# Shaping a Nanobody Interface Against a PAAR Domain

The target, a PAAR domain-containing protein from *Burkholderia contaminans*: MQDIVCEGDMTDHGGVVMQGFANSDLNGRKIAGLGHLVSCPKCKGVFPIAEGSPSYDIDGVPVALHNMKTSCGASLIAGGSHGSVG

The starting nanobody (VHH): EVQLVESGGGLVQPGGSLRLSCAASGRTSRVVTVGWYRQAPGKGRELVAGITVREGETGYADSVKGRFTISRDNAKNTLYLQMNSLRPEDTAVYYCAFYSPVRGSGPYKLYVYWGQGTLVTVSS

In silico complex, binder last:
């Protein structure tokens, strides 16, 4: 079971997910998906989420899950139990 | 395929403004995020601003926040970057980028389409 990543969640590079879907949230935080932007202090830039769920999407955009990568190679860390997909 | 044509670069004095455009053609219906990158001399390419296609949500690098504005013309597949209060450190080649999902046996991945770049020089 992999936790859903949301806006505000961190990466293993110390980065922060900056964006999420406007109308889809868990516990008041927007769900993040493929292409949404993540800051990265280690790589000194802003980088899109580069992986997405093969089985769950919102409006055709795959949802981002725990341990998926950004384009700079950072791993997304779901910030607690926001929800899960299998 | 997606083809991208950038315009609007040039020489400008510090404090000045420029507006960059990126006209997209081809199969843009699957694009999920679009953005502007820049590459300054001696540095890597960095994302300056991005916007999600469906939501219109924007993100900016800290170095340009409050000075640059990204926008899209929904009808024309055109991406813009309005650059105000320009500084010498904004000197770079600016690229537009369009991101599409790519199918595979595992997770979806992103494919990125790049433009050829347009040079912005901020100098007195």
């Amino acid at each position: 079971m992999q936790d859903i990543v949301c806006e505000g969640d961190m990466t293993d590079h110390g980065g922060v997910v900056m964006q999420g879907f406007a109308n889809s949230d868990l516990n008041g935080r927007k769900i993040a998906g493929l292409g949404h932007l993540v800051s990265c202090p280690k790589c000194k830039g802003v980088f899109p989420i580069a992986e997405g769920s093969p089985s769950y999407d919102i409006d055709g955009v795959p949802v981002a899950l725990h341990n998926m990568k950004t384009s700079c190679g950072a791993s997304l860390i779901a910030g607690g139990s926001h929800g899960s997909v299998g | 395929e997606v083809q991208l044509v950038e315009s609007g670069g040039g020489l400008v004095q510090p404090g000045g403004s420029l507006r960059l455009s990126c006209a997209a053609s081809g199969r843009t219906s699957r694009v999920v995020t679009v953005g502007w990158y820049r590459q300054a001399p001696g540095k890597g390419r960095e994302l300056v601003a991005g916007i999600t296609v469906r939501e219109g949500e924007t993100g900016y690098a800290d170095s340009v926040k409050g000075r640059f504005t990204i926008s899209r013309d929904n009808a024309k597949n055109t991406l813009y970057l309005q650059m105000n209060s320009l500084r010498p450190e904004d000197t770079a080649v600016y690229y537009c980028a369009f991101y599409s999902p790519v199918r595979g046996s595992g997770p979806y991945k992103l494919y990125v389409y790049w433009g050829q770049g347009t040079l912005v020089t901020v100098s007195s």

The site combines strand residues of the target (G35 to L37, V46, P48, I49 and M68) with its loops at M18 to A22, L34, A50 to P54 and I58 to P62. The binder's CDR1 lies against the target's G35 and V61, its CDR2 near Q19, H36 and D59, and its CDR3 along L34, P48 and A50 to P54. Numbering runs sequentially along each chain rather than following an antibody scheme.

All structures here are computed, and every change in binding reflects how a prediction rates the modelled interface, not a measurement. Each mutant of the binder is compared with the parent sequence, meaning the best design up to that point.

## CDR3 and the strands of CDR2 and CDR1

The first mutant is Y108R, in CDR3. Y108 packs against the target's G52, P54 and P62, and forms a backbone-to-backbone hydrogen bond with G52. For this binder, Y108R is predicted to hinder binding severely. The mutant has no reliable bound structure, so its contacts cannot be read. Glycine and proline offer an uncharged surface that suits a flat ring, and a flexible, charged arginine is probably a poor substitute.

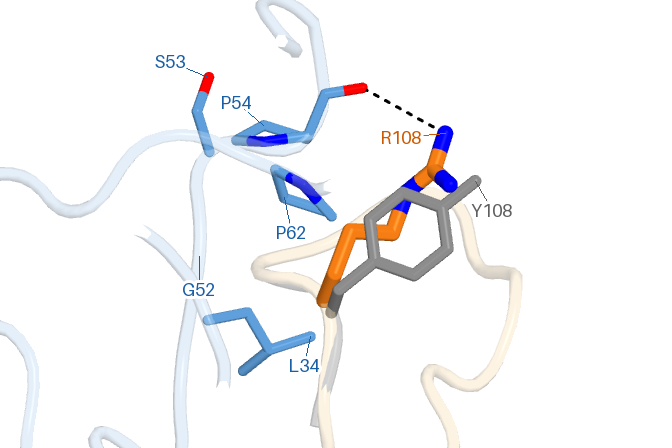
Y108R beside the target's G52, P54 and P62, with the old side chain in gray, the new one in orange and target residues in blue. Here and below, any dashes link polar atoms that lie close in one sampled model; a bond that most other predictions lack is treated as absent in the text.

G50Y adds a large ring in CDR2, where the glycine only grazes the target's L37. In silico, G50Y should lower affinity for the target sharply. No convincing complex emerges. A glycine already within reach of the target may leave too little room for a tyrosine.

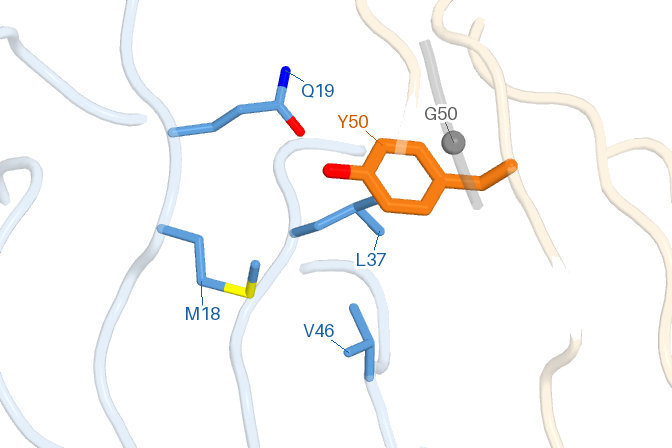
G50Y with the target's M18, Q19, L37 and V46.

V34A trims a CDR1 residue that has no consistent contact with the target. The mutation likely leaves complex formation unaffected. The alanine makes no lasting contact either, which plausibly explains the indifference, and the parent sequence keeps its valine.

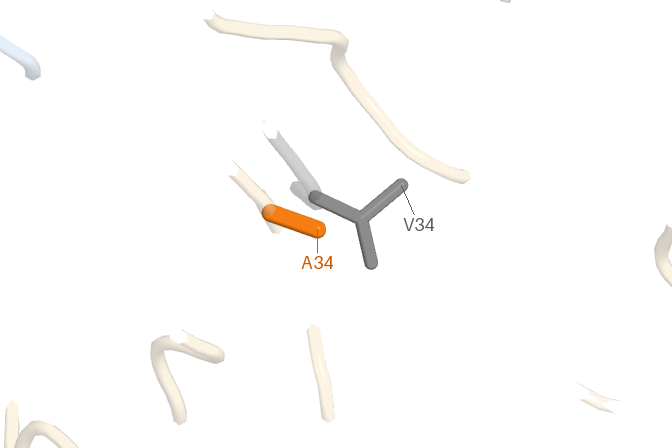
V34A, with no target residue near enough to be drawn.

G59D replaces a CDR2 glycine that brushes the target's M18, Q19 and L37. In the model, G59D appears to impair binding. The aspartate does pack against the target's M18 and L37, but both are hydrophobic. The likely cost is that a carboxylate gives up water without gaining a polar partner, so added contact need not be a benefit.

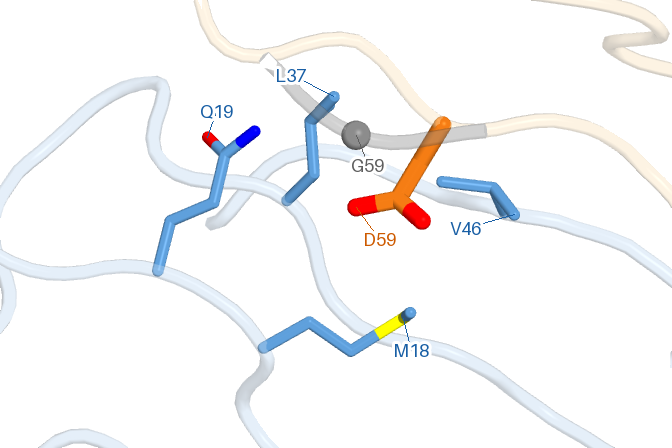
G59D with the target's M18, Q19, L37 and V46.

## CDR3 along the target's A50 to P54 loop

K109R exchanges one positive side chain for another, where the lysine rests against the target's E51. Carrying K109R, the modelled complex appears about as stable as that of the parent sequence. The arginine forms a salt bridge with E51, yet earns no place in the design. If this pair is exposed, competition from water could explain why it adds so little.

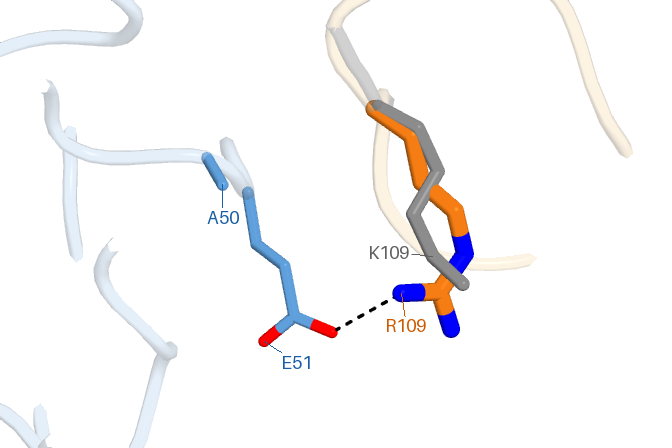
K109R with the target's A50 and E51.

Y108E puts a negative charge in place of the ring that covers the target's G52, P54 and P62. For this binder, Y108E is expected to hinder binding greatly. The prediction finds no dependable way to dock the mutant. Since arginine also fares badly, the sign of the charge is unlikely to be the issue.

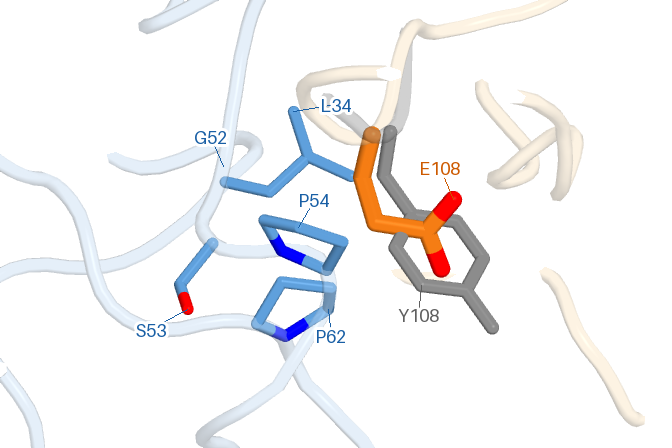
Y108E with the target's G52, P54 and P62.

Y108K offers the same glycine and proline surface a long aliphatic chain ending in an amine. In silico, Y108K should lower affinity by a wide margin. Again the bound arrangement is uncertain. Lysine's methylene groups seem unable to stand in for a broad, neutral ring, and the starting design remains the parent sequence.

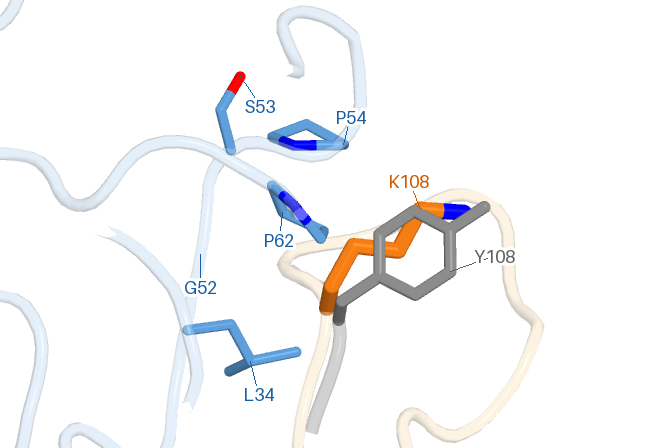
Y108K with the target's G52, P54 and P62.

## The CDR2 loop near the target's Q19 to A22

E55V places a branched, nonpolar residue where the glutamate makes only glancing contact with the target's F21, A22 and H36. E55V likely disfavors complex formation, and strongly. With no trustworthy structure, and so little contact to lose, the cause is unclear. Valine cannot hydrogen bond through its side chain, and its branching may suit the loop poorly.

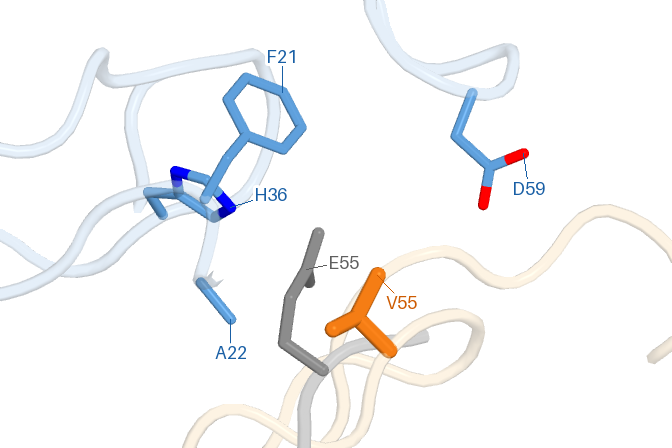
E55V with the target's F21, A22, H36 and D59.

E55D keeps the charge of that loosely engaged glutamate and shortens it by a methylene group. In the prediction, E55D appears to improve binding greatly. D55 packs against the target's A22 and hydrogen bonds to its backbone. The binder's neighboring R54 also gains a hydrogen bond to that backbone and packs against the target's F21. The shorter polar side chain seems to let the loop settle onto the target, with a bond that glutamate does not make and a valine side chain cannot. E55D enters the parent sequence.

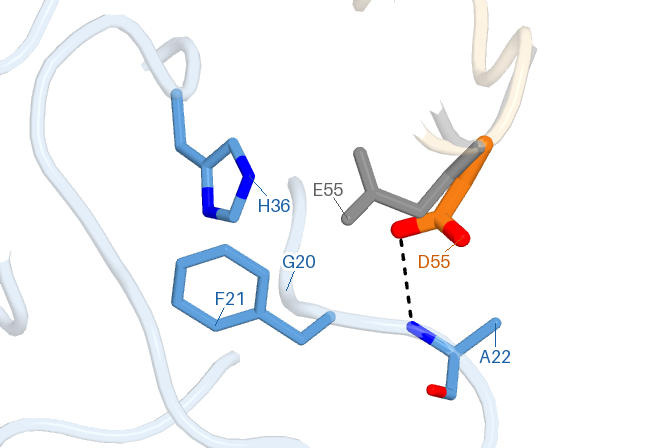
E55D with the target's G20, F21, A22 and H36.

E57D applies the same shortening further along CDR2. E57 forms a salt bridge with the target's K30, hydrogen bonds through its backbone to Q19, and lies near the like charge of the target's E7. Carrying E57D, the computed complex appears more stable than that of the parent sequence. D57 loses the salt bridge and is still near E7, but it keeps the backbone bond and now packs against Q19. A closer fit may be worth more here than the ion pair. E57D is carried forward with E55D.

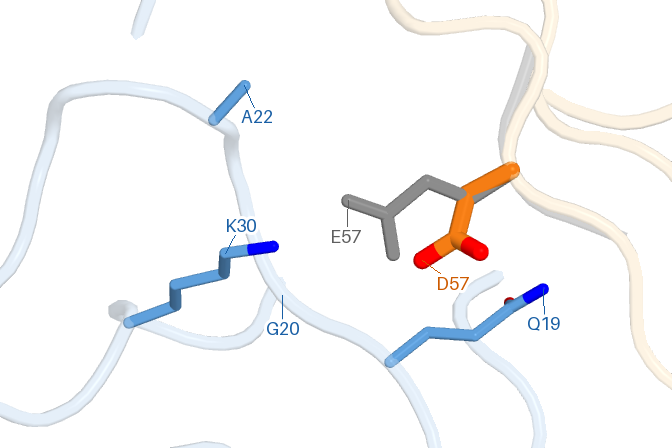
E57D with the target's Q19, G20, A22 and K30.

R54W replaces an arginine that packs against the target's F21 and D59, forms a salt bridge with D59 and hydrogen bonds to the backbone of A22. For this binder, R54W is predicted to hinder binding heavily. The tryptophan packs against the target's F21, H36 and V61, but the arginine's polar bonds vanish. The binder's D55 also loses its hold on the target's A22, and its V32 no longer packs against the target's V61. The bulky ring probably displaces its neighbors, at a cost that its own packing cannot repay.

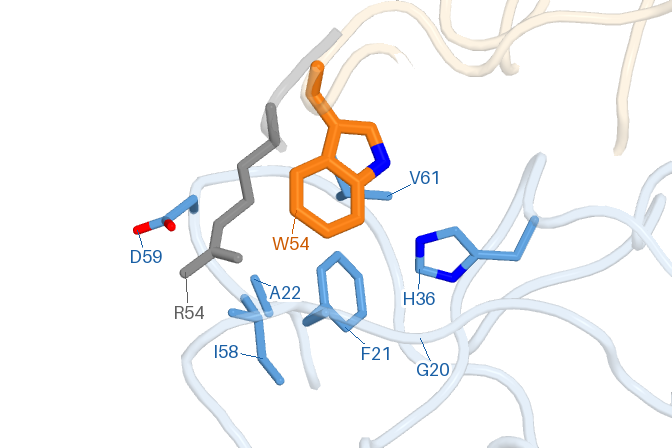
R54W with the target's F21, A22, H36, D59 and V61.

## CDR3 and CDR1 around the target's L34, E51 and P62

Y108F removes only the hydroxyl from the ring lying on the target's G52, P54 and P62. In silico, Y108F should not appreciably alter affinity. F108 retains the backbone bond to G52 and the packing against both prolines, although its packing on G52 lapses, as does that of the binder's R103 on P54. Set beside the charged replacements, this suggests that the ring matters and the hydroxyl is dispensable. Tyrosine stays in the parent sequence.

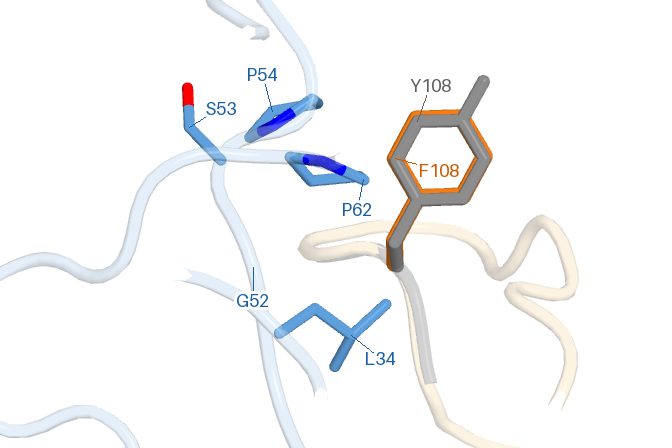
Y108F with the target's G52, P54 and P62.

T33V+Y108R changes both loops. T33 in CDR1 packs against the target's G35 and hydrogen bonds to its backbone, while Y108 covers the target's G52, P54 and P62. The pair likely disfavors complex formation to a large degree. No credible bound structure is obtained. Y108R has a similar effect alone in the starting design, so the contribution of T33V cannot be judged.

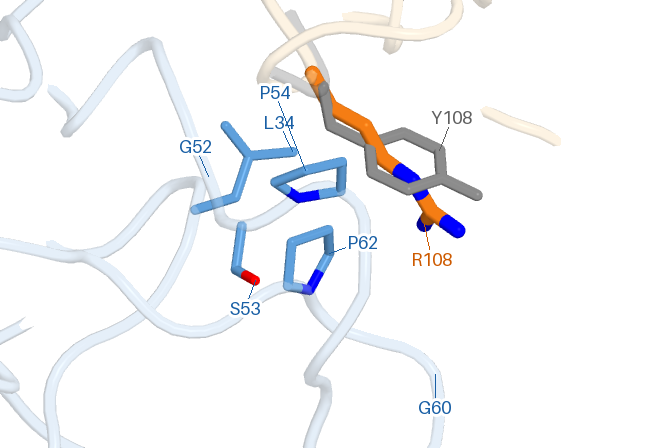
Y108R, from the mutant T33V+Y108R, with the target's G52, P54 and P62.

V32Y+K109F introduces a ring into each loop. V32 packs against the target's V61, and in the current parent sequence K109 both touches the target's E51 and forms a salt bridge with it. In the model, the pair appears to impair binding severely. The complex is too uncertain to interpret, and this mutant alone cannot show which mutation is responsible.

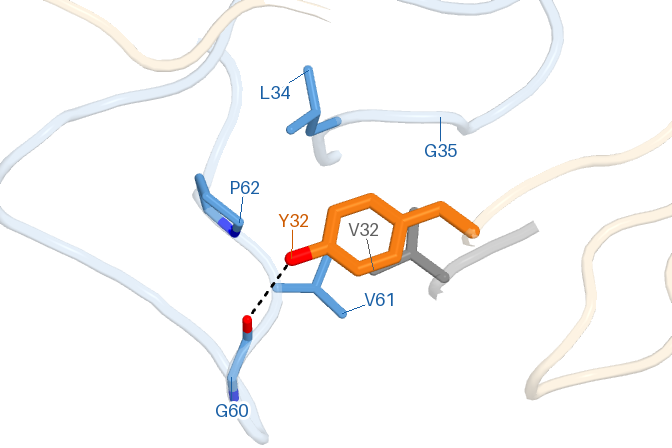
V32Y, from the mutant V32Y+K109F, with the target's L34, G60, V61 and P62.

V32Y is next made alone, enlarging the residue that meets the target's V61 while keeping K109. Carrying V32Y, the predicted complex appears far less stable than that of the parent sequence. It too lacks a well-defined bound structure, perhaps because a space that fits valine cannot hold tyrosine. V32Y is therefore enough to account for the preceding result, and the effect of K109F remains unknown.

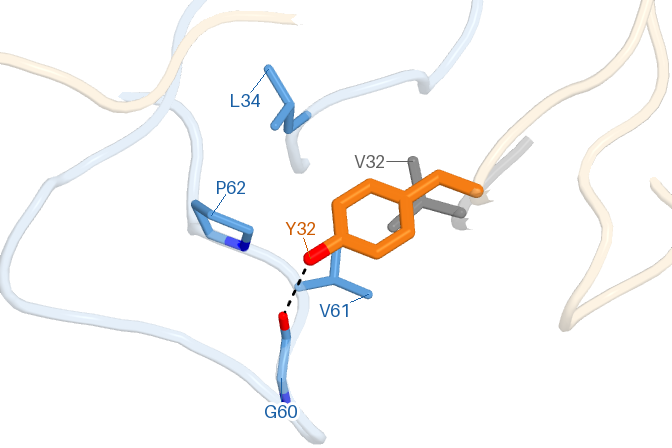
V32Y with the target's L34, G60, V61 and P62.

P101A+K109Y alters CDR3 at a proline that packs against the target's L34 and at the lysine paired with the target's E51. For this binder, the combination is predicted to help binding. Both new residues touch the target only lightly, A101 at L34 and P62, and Y109 at L34 and A50. The binder's L110 gains packing against the target's G35, while its T33 loses the hydrogen bond to that glycine. These contacts do not clearly explain the gain, though CDR3 may seat itself slightly differently. Neither mutation can be credited separately, and both join the parent sequence.

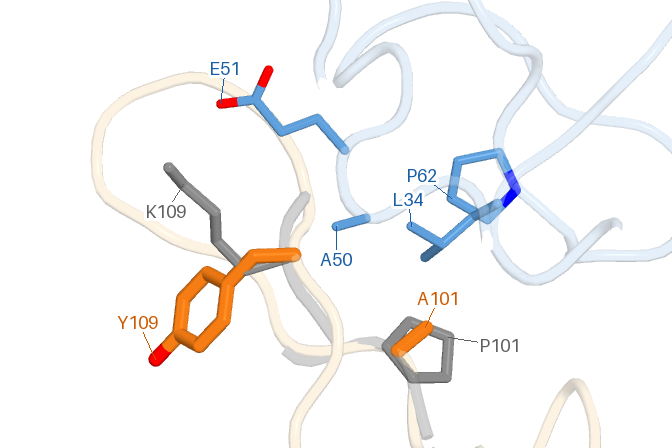
P101A+K109Y with the target's L34, A50, E51 and P62.

S105P+P107Y moves a proline within CDR3 and adds a ring. S105 has no persistent contact with the target, whereas P107 packs against the target's E51. In silico, the pair should leave affinity essentially unchanged. P105 likewise stays clear of the target, Y107 packs against E51 and hydrogen bonds to it, and the binder's T33 regains its bond to the target's G35. As with K109R, an added polar bond to E51 brings no evident reward, and the parent sequence is retained.

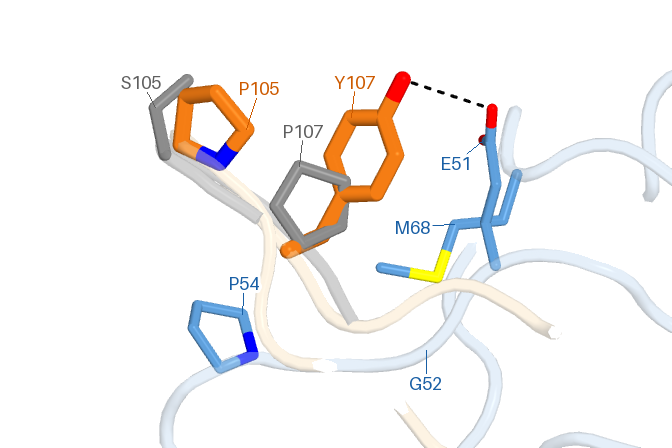
S105P+P107Y with the target's E51, G52, P54 and M68.

## The whole interface

The best design is E55D+E57D+P101A+K109Y, which is predicted to bind far better than the starting nanobody and has a confidently modelled interface.

Its sequence is: EVQLVESGGGLVQPGGSLRLSCAASGRTSRVVTVGWYRQAPGKGRELVAGITVRDGDTGYADSVKGRFTISRDNAKNTLYLQMNSLRPEDTAVYYCAFYSAVRGSGPYYLYVYWGQGTLVTVSS

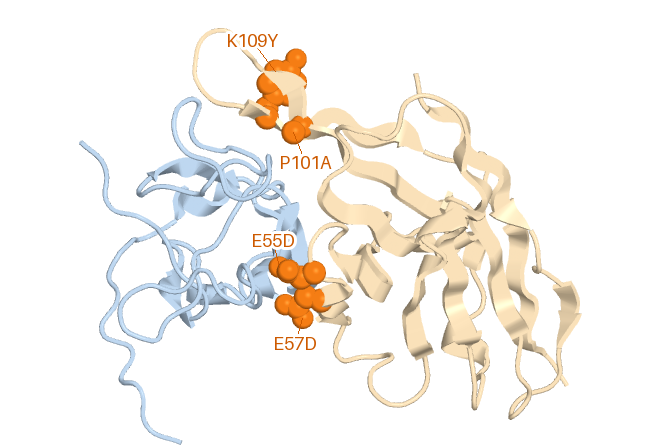
The final complex, with the target in pale blue, the binder in pale orange and the side chains that differ from the start as orange spheres.

In CDR2, the predictions favor short acidic side chains at positions 55 and 57, fitted against the target's A22 and Q19. They favor arginine at 54, which reaches the target's F21, D59 and A22 backbone together. In CDR3 they favor an aromatic ring at 108, either tyrosine or phenylalanine, over the target's P54 and P62, and they prefer alanine at 101 with tyrosine at 109 as a pair. The binder's L110 packs against the target's L34, G35, P48 and A50 and shares a backbone bond with A50, while its Y99 and L47 meet the target's P48 and V46. These three positions support the modelled interface, but their preferences are untested.

The predictions disfavor charge at binder position 108, tyrosine in place of the small V32 or G50, tryptophan at 54, valine at 55, and aspartate at 59 against the target's hydrophobic M18 and L37. Extra bonds to the target's E51 show no predicted benefit, and salt bridges to its E51 and K30 can be given up. Overall, the predictions favor close fit, hydrogen bonds to the target's exposed backbone and a ring on its prolines.